Mutating a minibinder against the flagellar protein FliJ

Target, FliJ from Alcaligenaceae: MTRPSSLDVLIDLAQNSADDAARQLQQLNGTRLDAQQQLNTLQVYREDYAQRLQKSMGRGLSASNYHNFRQFIVTLDEAISLQNKVVVQIDMKLESGRKQWRDEKRRLNSYTTLLSRQAQQQAIRDSRSEQRSNDEISANLLRRAGKTH

Starting minibinder, 94 residues: MKREDSELFAEFARFLIRQAEKVLERARGGSSGSTQELKTMLILLEAFKRIPEHDLEEMEEDEDEDEDDEEESRFLLKELKRLIDEIEKILEEA

Co-folded model of the target and the binder:
């Protein structure tokens, strides 16, 4: 049974922070997927709109309404640009979150290394104490017996 | 409004209405990114509504036209205006 130490507390805190960062990255990935699907939908709609409008030119669409329908393509391209900016912003948040996750993992590794060194030092001290105790017992037994060898 | 104009308007209006309703559902569910999506949808709805608005409003007193096609276009125009109002209310509350 190992006694808790301040390193054990720091390891737990760093692990919890890393888990929180990972959870946030998972949520951002889902949000990015949704935002990308919306962008794809707008792009498909824009292509279909443009094709349908072009075909309607030969089928009696009025000249004034053609102009108005064509002007809507400009607005649709603006909406696509805005949605693309949403995707870019999510990608920036993902990169920031990955950096935070890497920083917490680095911190965790540092604490784990220190804990290993602490445990190794304690094992060395325990071995030296055990060896010293065995030497004292043997010396005492020799003194009681009165032997010189 | 000519038959081809009305058919094209109706098809694209139905698509925009579906997208606006999806954005509204996400906004009502508390999505943090929904304000920008609402503003984008408002721009699209306002722009698209203008395409037939002049013609349909001028035909209020003309009862000799093809009522089935005109009736759907008037309904869809009303739906676009309703969605614009709903989006504006949510943006004002935010």
């Amino acid at each position: 049974m190992t006694r808790p130490s301040s390193l054990d507390v720091l390891i737990d805190l760093a692990q919890n922070s890393a888990d929180d960062a990972a959870r946030q990255l998972q949520q951002l990935n889902g949000t990015r997927l949704d935002a990308q699907q919306q962008l794809n939908t707008l792009q498909v709609y824009r292509e279909d709109y443009a094709q349908r409008l072009q075909k309607s030119m030969g089928r009696g669409l009025s000249a004034s309404n053609y102009h108005n329908f064509r002007q809507f393509i400009v607005t649709l391209d603006e909406a696509i640009s805005l949605q693309n900016k949403v995707v870019v912003q999510i990608d920036m948040k993902l990169e920031s979150g990955r950096k935070q996750w890497r920083d917490e993992k680095r911190r965790l590794n540092s604490y784990t290394t220190l804990l290993s060194r602490q445990a190794q030092q304690q094992a060395i001290r325990d071995s030296r104490s055990e060896q010293r105790s065995n030497d004292e017992i043997s010396a005492n037994l020799l003194r009681r017996a009165g032997k010189t060898h | 409004m000519k038959r081809e104009d009305s058919e094209l308007f109706a098809e694209f209006a139905r698509f925009l209405i579906r997208q606006a309703e999806k954005v509204l559902e996400r906004a009502r569910g508390g999505s943090s990114g929904s304000t920008q999506e609402l503003k984008t949808m408002l721009i699209l709805l306002e722009a698209f509504k203008r395409i037939p608005e002049h013609d349909l409003e001028e035909m209020e007193e003309d009862e000799d036209e093809d009522e089935d096609d005109e009736e759907e276009s008037r309904f869809l125009l009303k739906e676009l205006k309703r969605l614009i109002d709903e989006i504006e209310k949510i943006l004002e509350e935010a």

The site lay along two helical stretches of FliJ and the loop between them. Its middle was aromatic, formed by Tyr45, Tyr49, Phe69 and Phe72. Toward the loop lay Arg52, Arg59, Leu61, Ser62 and Asn65, and at the opposite end Gln38, Leu42, Ala79 and Leu82. The binder set its first two helices against this surface. All structures and binding effects described here were computed, not measured.

Trial 1. Due to Leu44Tyr, the predicted interaction was severely undermined. Leu44, on the binder's second helix, had nestled among target Phe72, Thr75, Leu76 and Ala79. The mutant could not be placed reliably, but a rigid, hydroxyl-tipped ring was probably too large for a space that suited leucine.

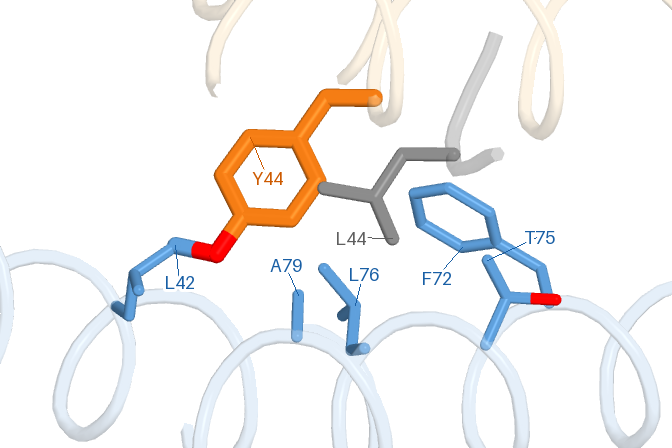
Leu44Tyr beside target Phe72, Thr75, Leu76 and Ala79, with the old side chain gray, the new one orange and target residues blue. Dashes in these pictures mark polar contacts in a single prediction; the description keeps to bonds found in a majority of the models.

Trial 2. The set Phe9Trp, Phe12His and Phe15His was predicted to fall far short of the parent. These first-helix phenylalanines had covered target Tyr45, Tyr49, Arg52 and Phe69, and no convincing complex emerged without them. Smaller, more polar histidines plausibly made a poor cover for that patch, though the three effects could not be separated.

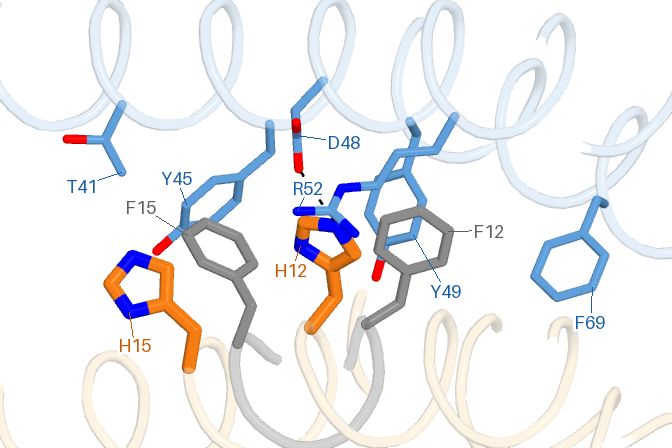
Phe12His and Phe15His with target Tyr45, Tyr49, Arg52 and Phe69.

Trial 3. Carrying Ile51Phe, the binder was expected to bind less readily. Ile51, on the second helix, had rested on target Asn68 and Phe69. The ring kept Asn68 but exchanged Phe69 for Phe72, suggesting that shape mattered here as well as hydrophobicity.

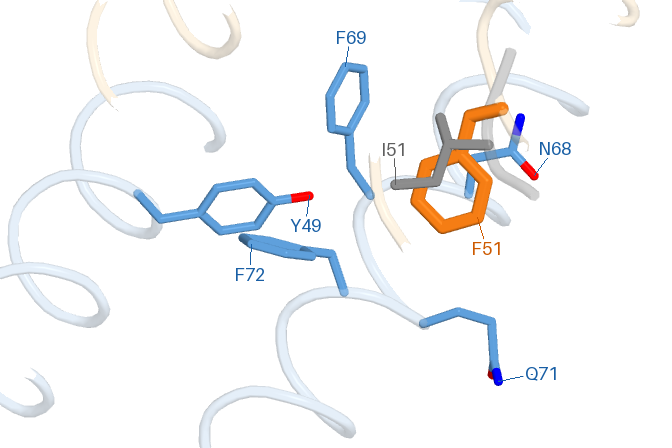
Ile51Phe with target Asn68, Phe69 and Phe72.

Trial 4. The thing to know about Phe9Leu, Leu16Phe and Leu44Ala is that together they greatly weakened the modelled interaction. Binder Phe9 had touched target Phe69, while Leu16 and Leu44 converged on target Phe72. No dependable binding mode was found. Alanine may have left a cavity that the larger ring at 16 could not fill.

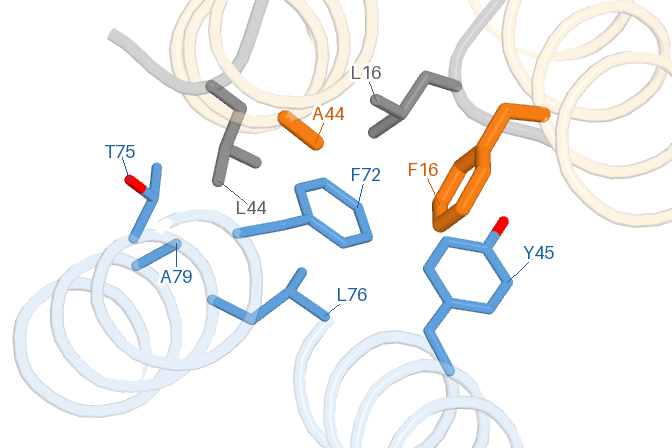
Leu44Ala and Leu16Phe with target Tyr45, Phe72, Thr75, Leu76 and Ala79.

Trial 5. Phe9Trp seemed to leave predicted affinity intact, and was not kept. Tryptophan leaned on target Phe69 as phenylalanine had. That tolerance pointed to the histidines as the likelier trouble in trial 2.

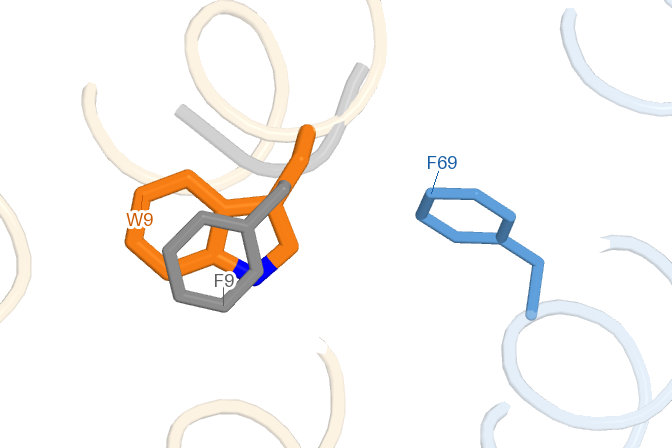
Phe9Trp with target Phe69.

Trial 6. Due to Thr40Trp, Ala47Met and Ile51Asp, the computed interaction was badly undermined. The original second-helix residues had met target Ala79, Phe72 with Thr75, and Asn68 with Phe69, respectively. The mutant had no trustworthy placement; either the added bulk or a carboxylate beside an aromatic ring could have been responsible.

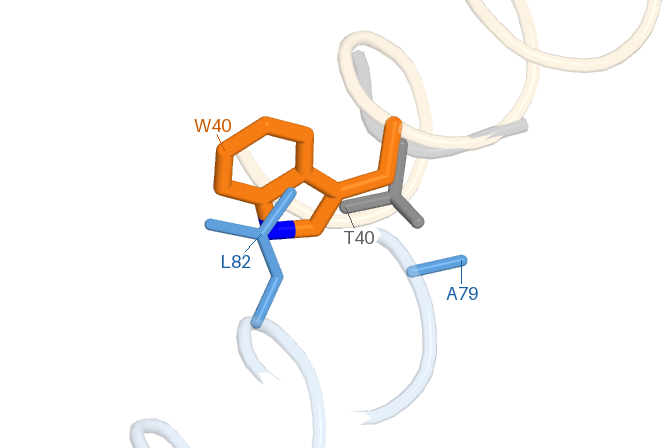
Thr40Trp, overlaid on the parent's pose, with target Ala79 and Leu82.

Trial 7. With Glu4Ala, the binder was predicted to bind more readily, and this design became the parent. Glu4, early in the first helix, had hydrogen-bonded to target Ser56 and lain against Arg59. Alanine gave up that bond and sat against target Arg59 and Leu61. Binder Glu7 gained a salt bridge to Arg59, while binder Asp5 and Leu8 reached target Phe69 and Leu53, respectively. The small, helix-favoring residue probably let this end settle more snugly.

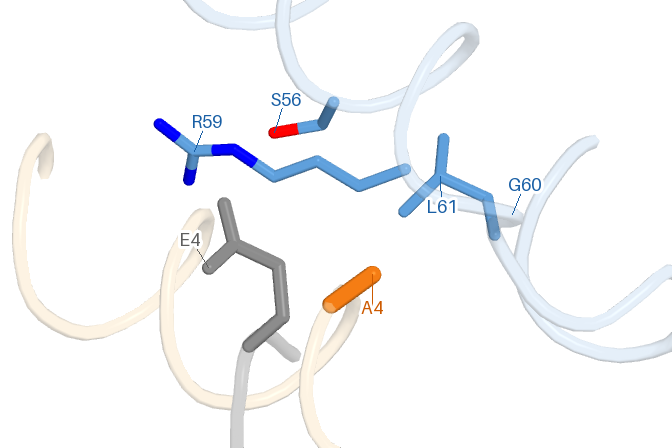
Glu4Ala with target Ser56, Arg59, Gly60 and Leu61.

Trial 8. Phe12Lys underperformed the new parent by a wide predicted margin. The binder's ring had lain among target Tyr49, Arg52 and Phe72, and lysine yielded no credible complex. It presumably sacrificed aromatic packing while bringing a positive charge near the arginine.

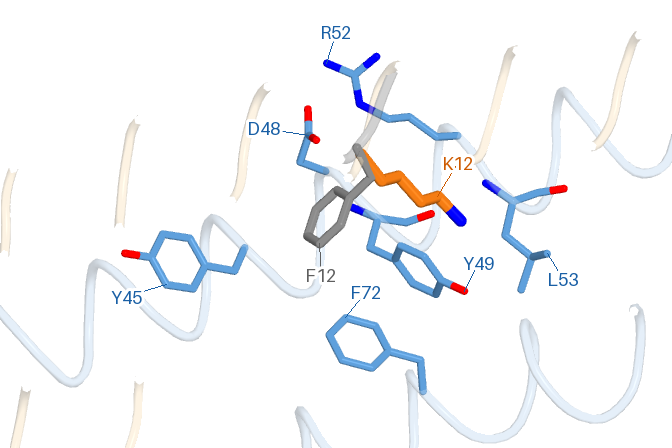
Phe12Lys, overlaid on the parent's pose, with target Tyr49, Arg52 and Phe72.

Trial 9. Taken together, Leu8Phe, Gln19Tyr and Ile43Leu left the predicted interaction about where it was, and the parent stayed. Binder Phe8 picked up target Tyr49 but lost Ser56 and Leu61. Position 19 traded target Tyr45 for Gln38, Thr41 and Leu42, and Leu43 settled on target Thr75, which isoleucine had only grazed. Binder Glu7 lost its salt bridge, so gains and losses may have cancelled.

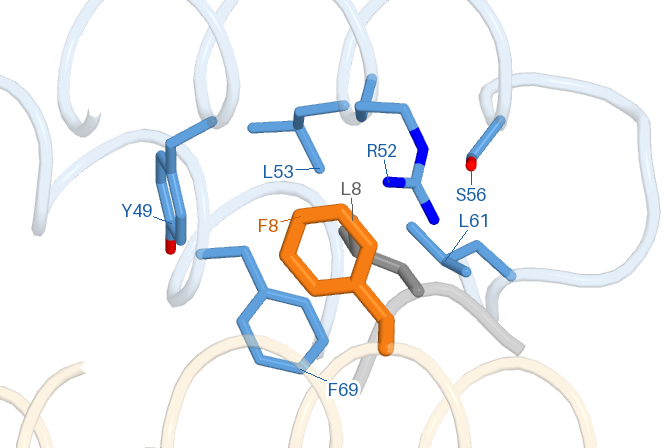
Leu8Phe with target Tyr49, Arg52, Leu53 and Phe69.

Trial 10. Phe48His seemed to diminish predicted affinity sharply. From the second helix, Phe48 had spanned target Tyr49 and Phe72, whereas histidine held only Phe72. Farther off, binder Asp5 lost its hydrogen bonds to target Ser62. A polar ring apparently suited this central position poorly, despite new contacts toward the opposite end.

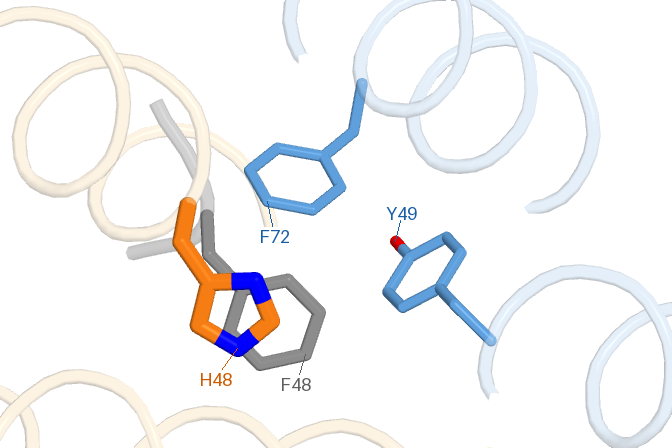
Phe48His with target Tyr49 and Phe72.

Trial 11. Due to Leu44Glu, the modelled interaction was heavily undermined. In this parent the leucine lay against target Tyr45, Phe72 and Leu76. Glutamate gave no reliable arrangement, consistent with the cost of burying a charge among largely nonpolar neighbors.

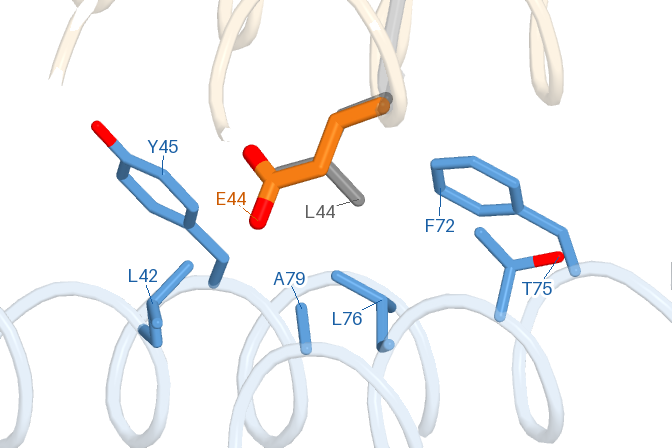
Leu44Glu, overlaid on the parent's pose, with target Tyr45, Phe72 and Leu76.

Trial 12. The set Phe12Val, Phe48Ile and Ile51Tyr stood far below the parent in the predictions. Val12 retained target Tyr49 and Phe72 but lost Arg52, and Ile48 merely brushed target Phe69 and Phe72. Tyr51 added a hydrogen bond to the backbone of target Asn68, while binder Asp5 lost its bond to the backbone of target Ser62. The smaller side chains may have underfilled the center, though a ring at 51 had also fared poorly alone.

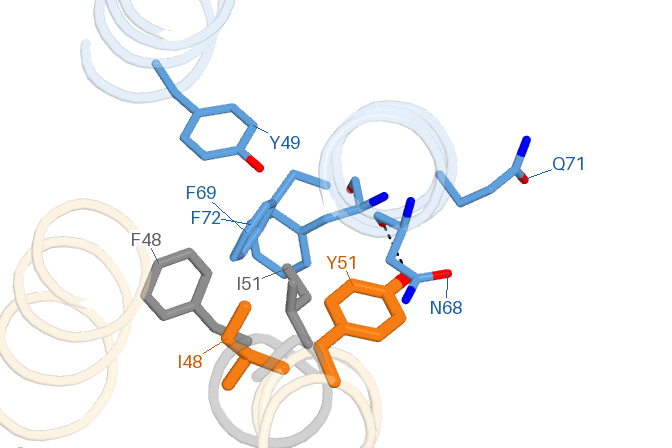
Ile51Tyr and Phe48Ile with target Tyr49, Asn68, Phe69 and Phe72.

Trial 13. Carrying Lys2Ser, the binder was expected to bind much as before, and lysine was retained. Lys2, in the binder's opening loop, had rested on target Ser62; serine only skimmed Gly60, Leu61 and Ser62. Neither the long side chain nor its charge appeared essential.

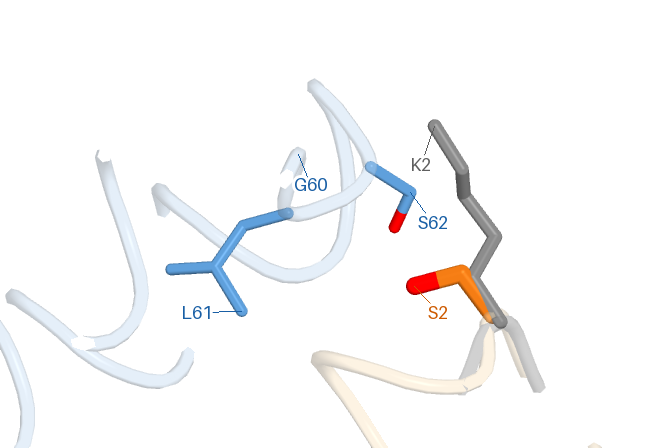
Lys2Ser with target Gly60, Leu61 and Ser62.

Trial 14. The thing to know about Ala4Arg, Glu11Ile and Ser31Leu is that they weakened the predicted interaction greatly. Arg4 hydrogen-bonded to the backbone of target Arg59 but put like charges close together. Ile11 still touched target Arg52, without glutamate's salt bridges to Arg52 and Arg59, and binder Glu7 lost its bridge too. Loop position 31 made no lasting contact either way. Poorer charge complementarity was the likeliest explanation.

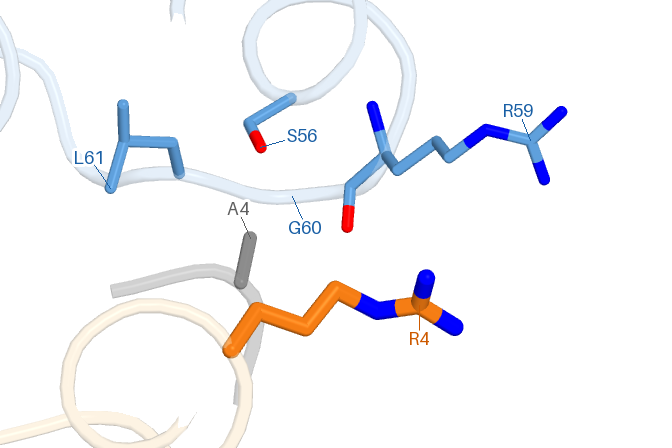
Ala4Arg with target Ser56, Arg59, Gly60 and Leu61.

Trial 15. Glu37Val seemed to diminish computed affinity. On the second helix, valine actually made fuller contact with target Gln38 than glutamate had, so local packing did not explain the result. The cost may have arisen at the other end, where binder Lys2, Ala4 and Asp5 each lost a contact with the target loop.

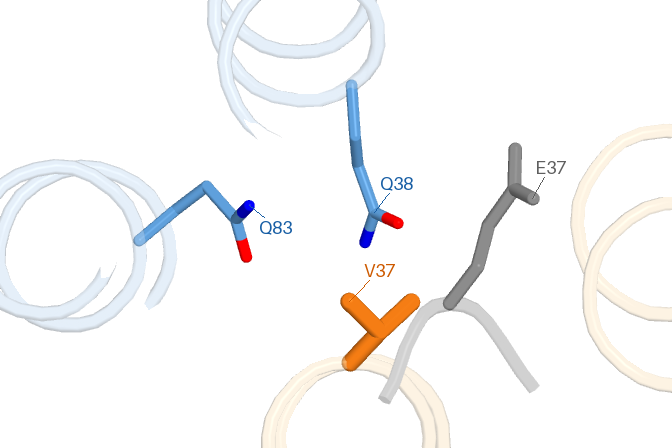
Glu37Val with target Gln38 and Gln83.

Trial 16. Due to Phe9Tyr, Phe12His and Phe15Tyr, the predicted interaction was much weaker. Tyr9 scarcely reached target Phe69, His12 lost target Phe72, and Tyr15 stayed on target Tyr45. Binder Lys2 and Ala4 also lost their contacts around the target loop. As in trial 2, making this face more polar appeared costly, although no single mutation could be blamed.

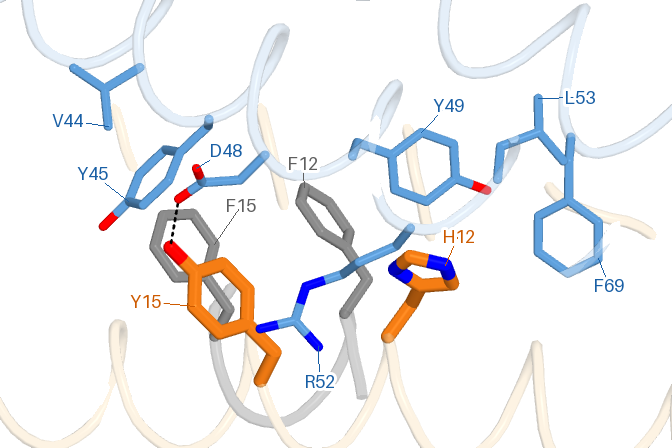
Phe12His and Phe15Tyr with target Tyr45, Tyr49, Arg52 and Phe69.

Trial 17. Lys2Val was predicted to underperform the parent badly. Valine made no persistent contact, binder Ala4 left target Leu61, and binder Asp5 lost its hydrogen bonds to target Ser62. Since serine had been tolerated, the likely problem was a branched, nonpolar residue disturbing this end of the binder.

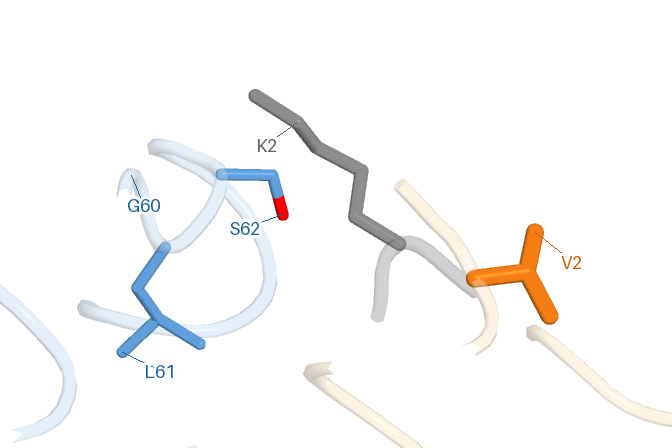
Lys2Val with target Gly60, Leu61 and Ser62.

Trial 18. With Leu8Phe, Thr40Ile and Ile43Leu, the binder was predicted to bind more readily, and all three were kept. Phe8 gained target Tyr49 and lost Leu61, retaining Arg52, Leu53, Ser56 and Phe69. Where Thr40 had touched only target Leu42, isoleucine also reached Ala79 and Leu82. Leu43 met target Thr75 and Ala79, and binder Gln36 reached target Val86. This broader packing apparently outweighed the loss of binder Glu7's salt bridge and of the Asp5 and Phe9 contacts with target Phe69. Trial 9 shared two of these mutations, so the difference lay in adding Thr40Ile, keeping Gln19, or both.

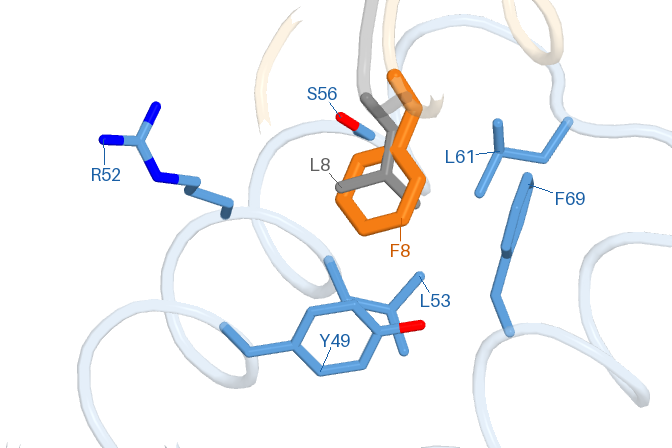
Leu8Phe with target Tyr49, Arg52, Leu53, Ser56 and Phe69.

The best design came from trial 18 and combined Glu4Ala, Leu8Phe, Thr40Ile and Ile43Leu. It was predicted to be far better than the start, with a confidently modelled interface.

Final sequence: MKRADSEFFAEFARFLIRQAEKVLERARGGSSGSTQELKIMLLLLEAFKRIPEHDLEEMEEDEDEDEDDEEESRFLLKELKRLIDEIEKILEEA

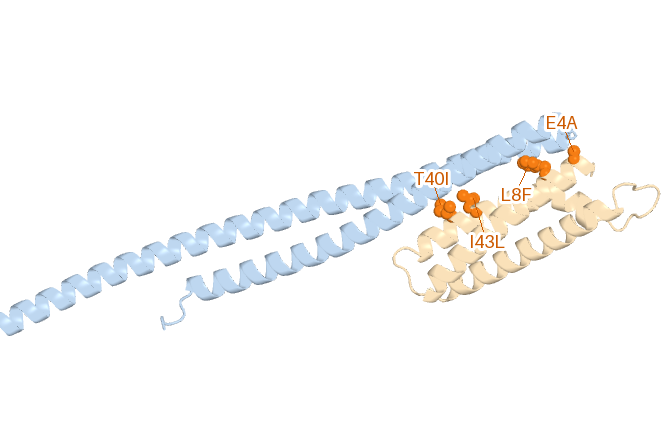
The final complex, with the target pale blue, the binder pale orange and side chains that differ from the start as orange spheres.

Against FliJ, the predictions favored a closely fitted hydrophobic center: phenylalanine at binder positions 12 and 48 against target Tyr49 and Phe72, leucine at 44, and isoleucine at 51. Binder Phe15 covered target Tyr45 but was never changed alone, and position 9 accepted tryptophan. Phe8, Ile40 and Leu43 were favored as a group, the latter two extending the packing toward target Ala79 and Leu82.

Near the target loop, the predictions favored alanine at binder position 4 and a polar residue, lysine or serine, at 2. Binder Glu11 paired with target Arg52, and binder Asp5 hydrogen-bonded to target Ser62 and Asn65. Asp5 was never mutated, but its bond to the Ser62 backbone disappeared in several poorer designs. The changes to avoid, by these predictions, were charged or polar residues in the center, rings at 44 or 51, valine at 2 or 37, and probably positive charge facing the target's arginines.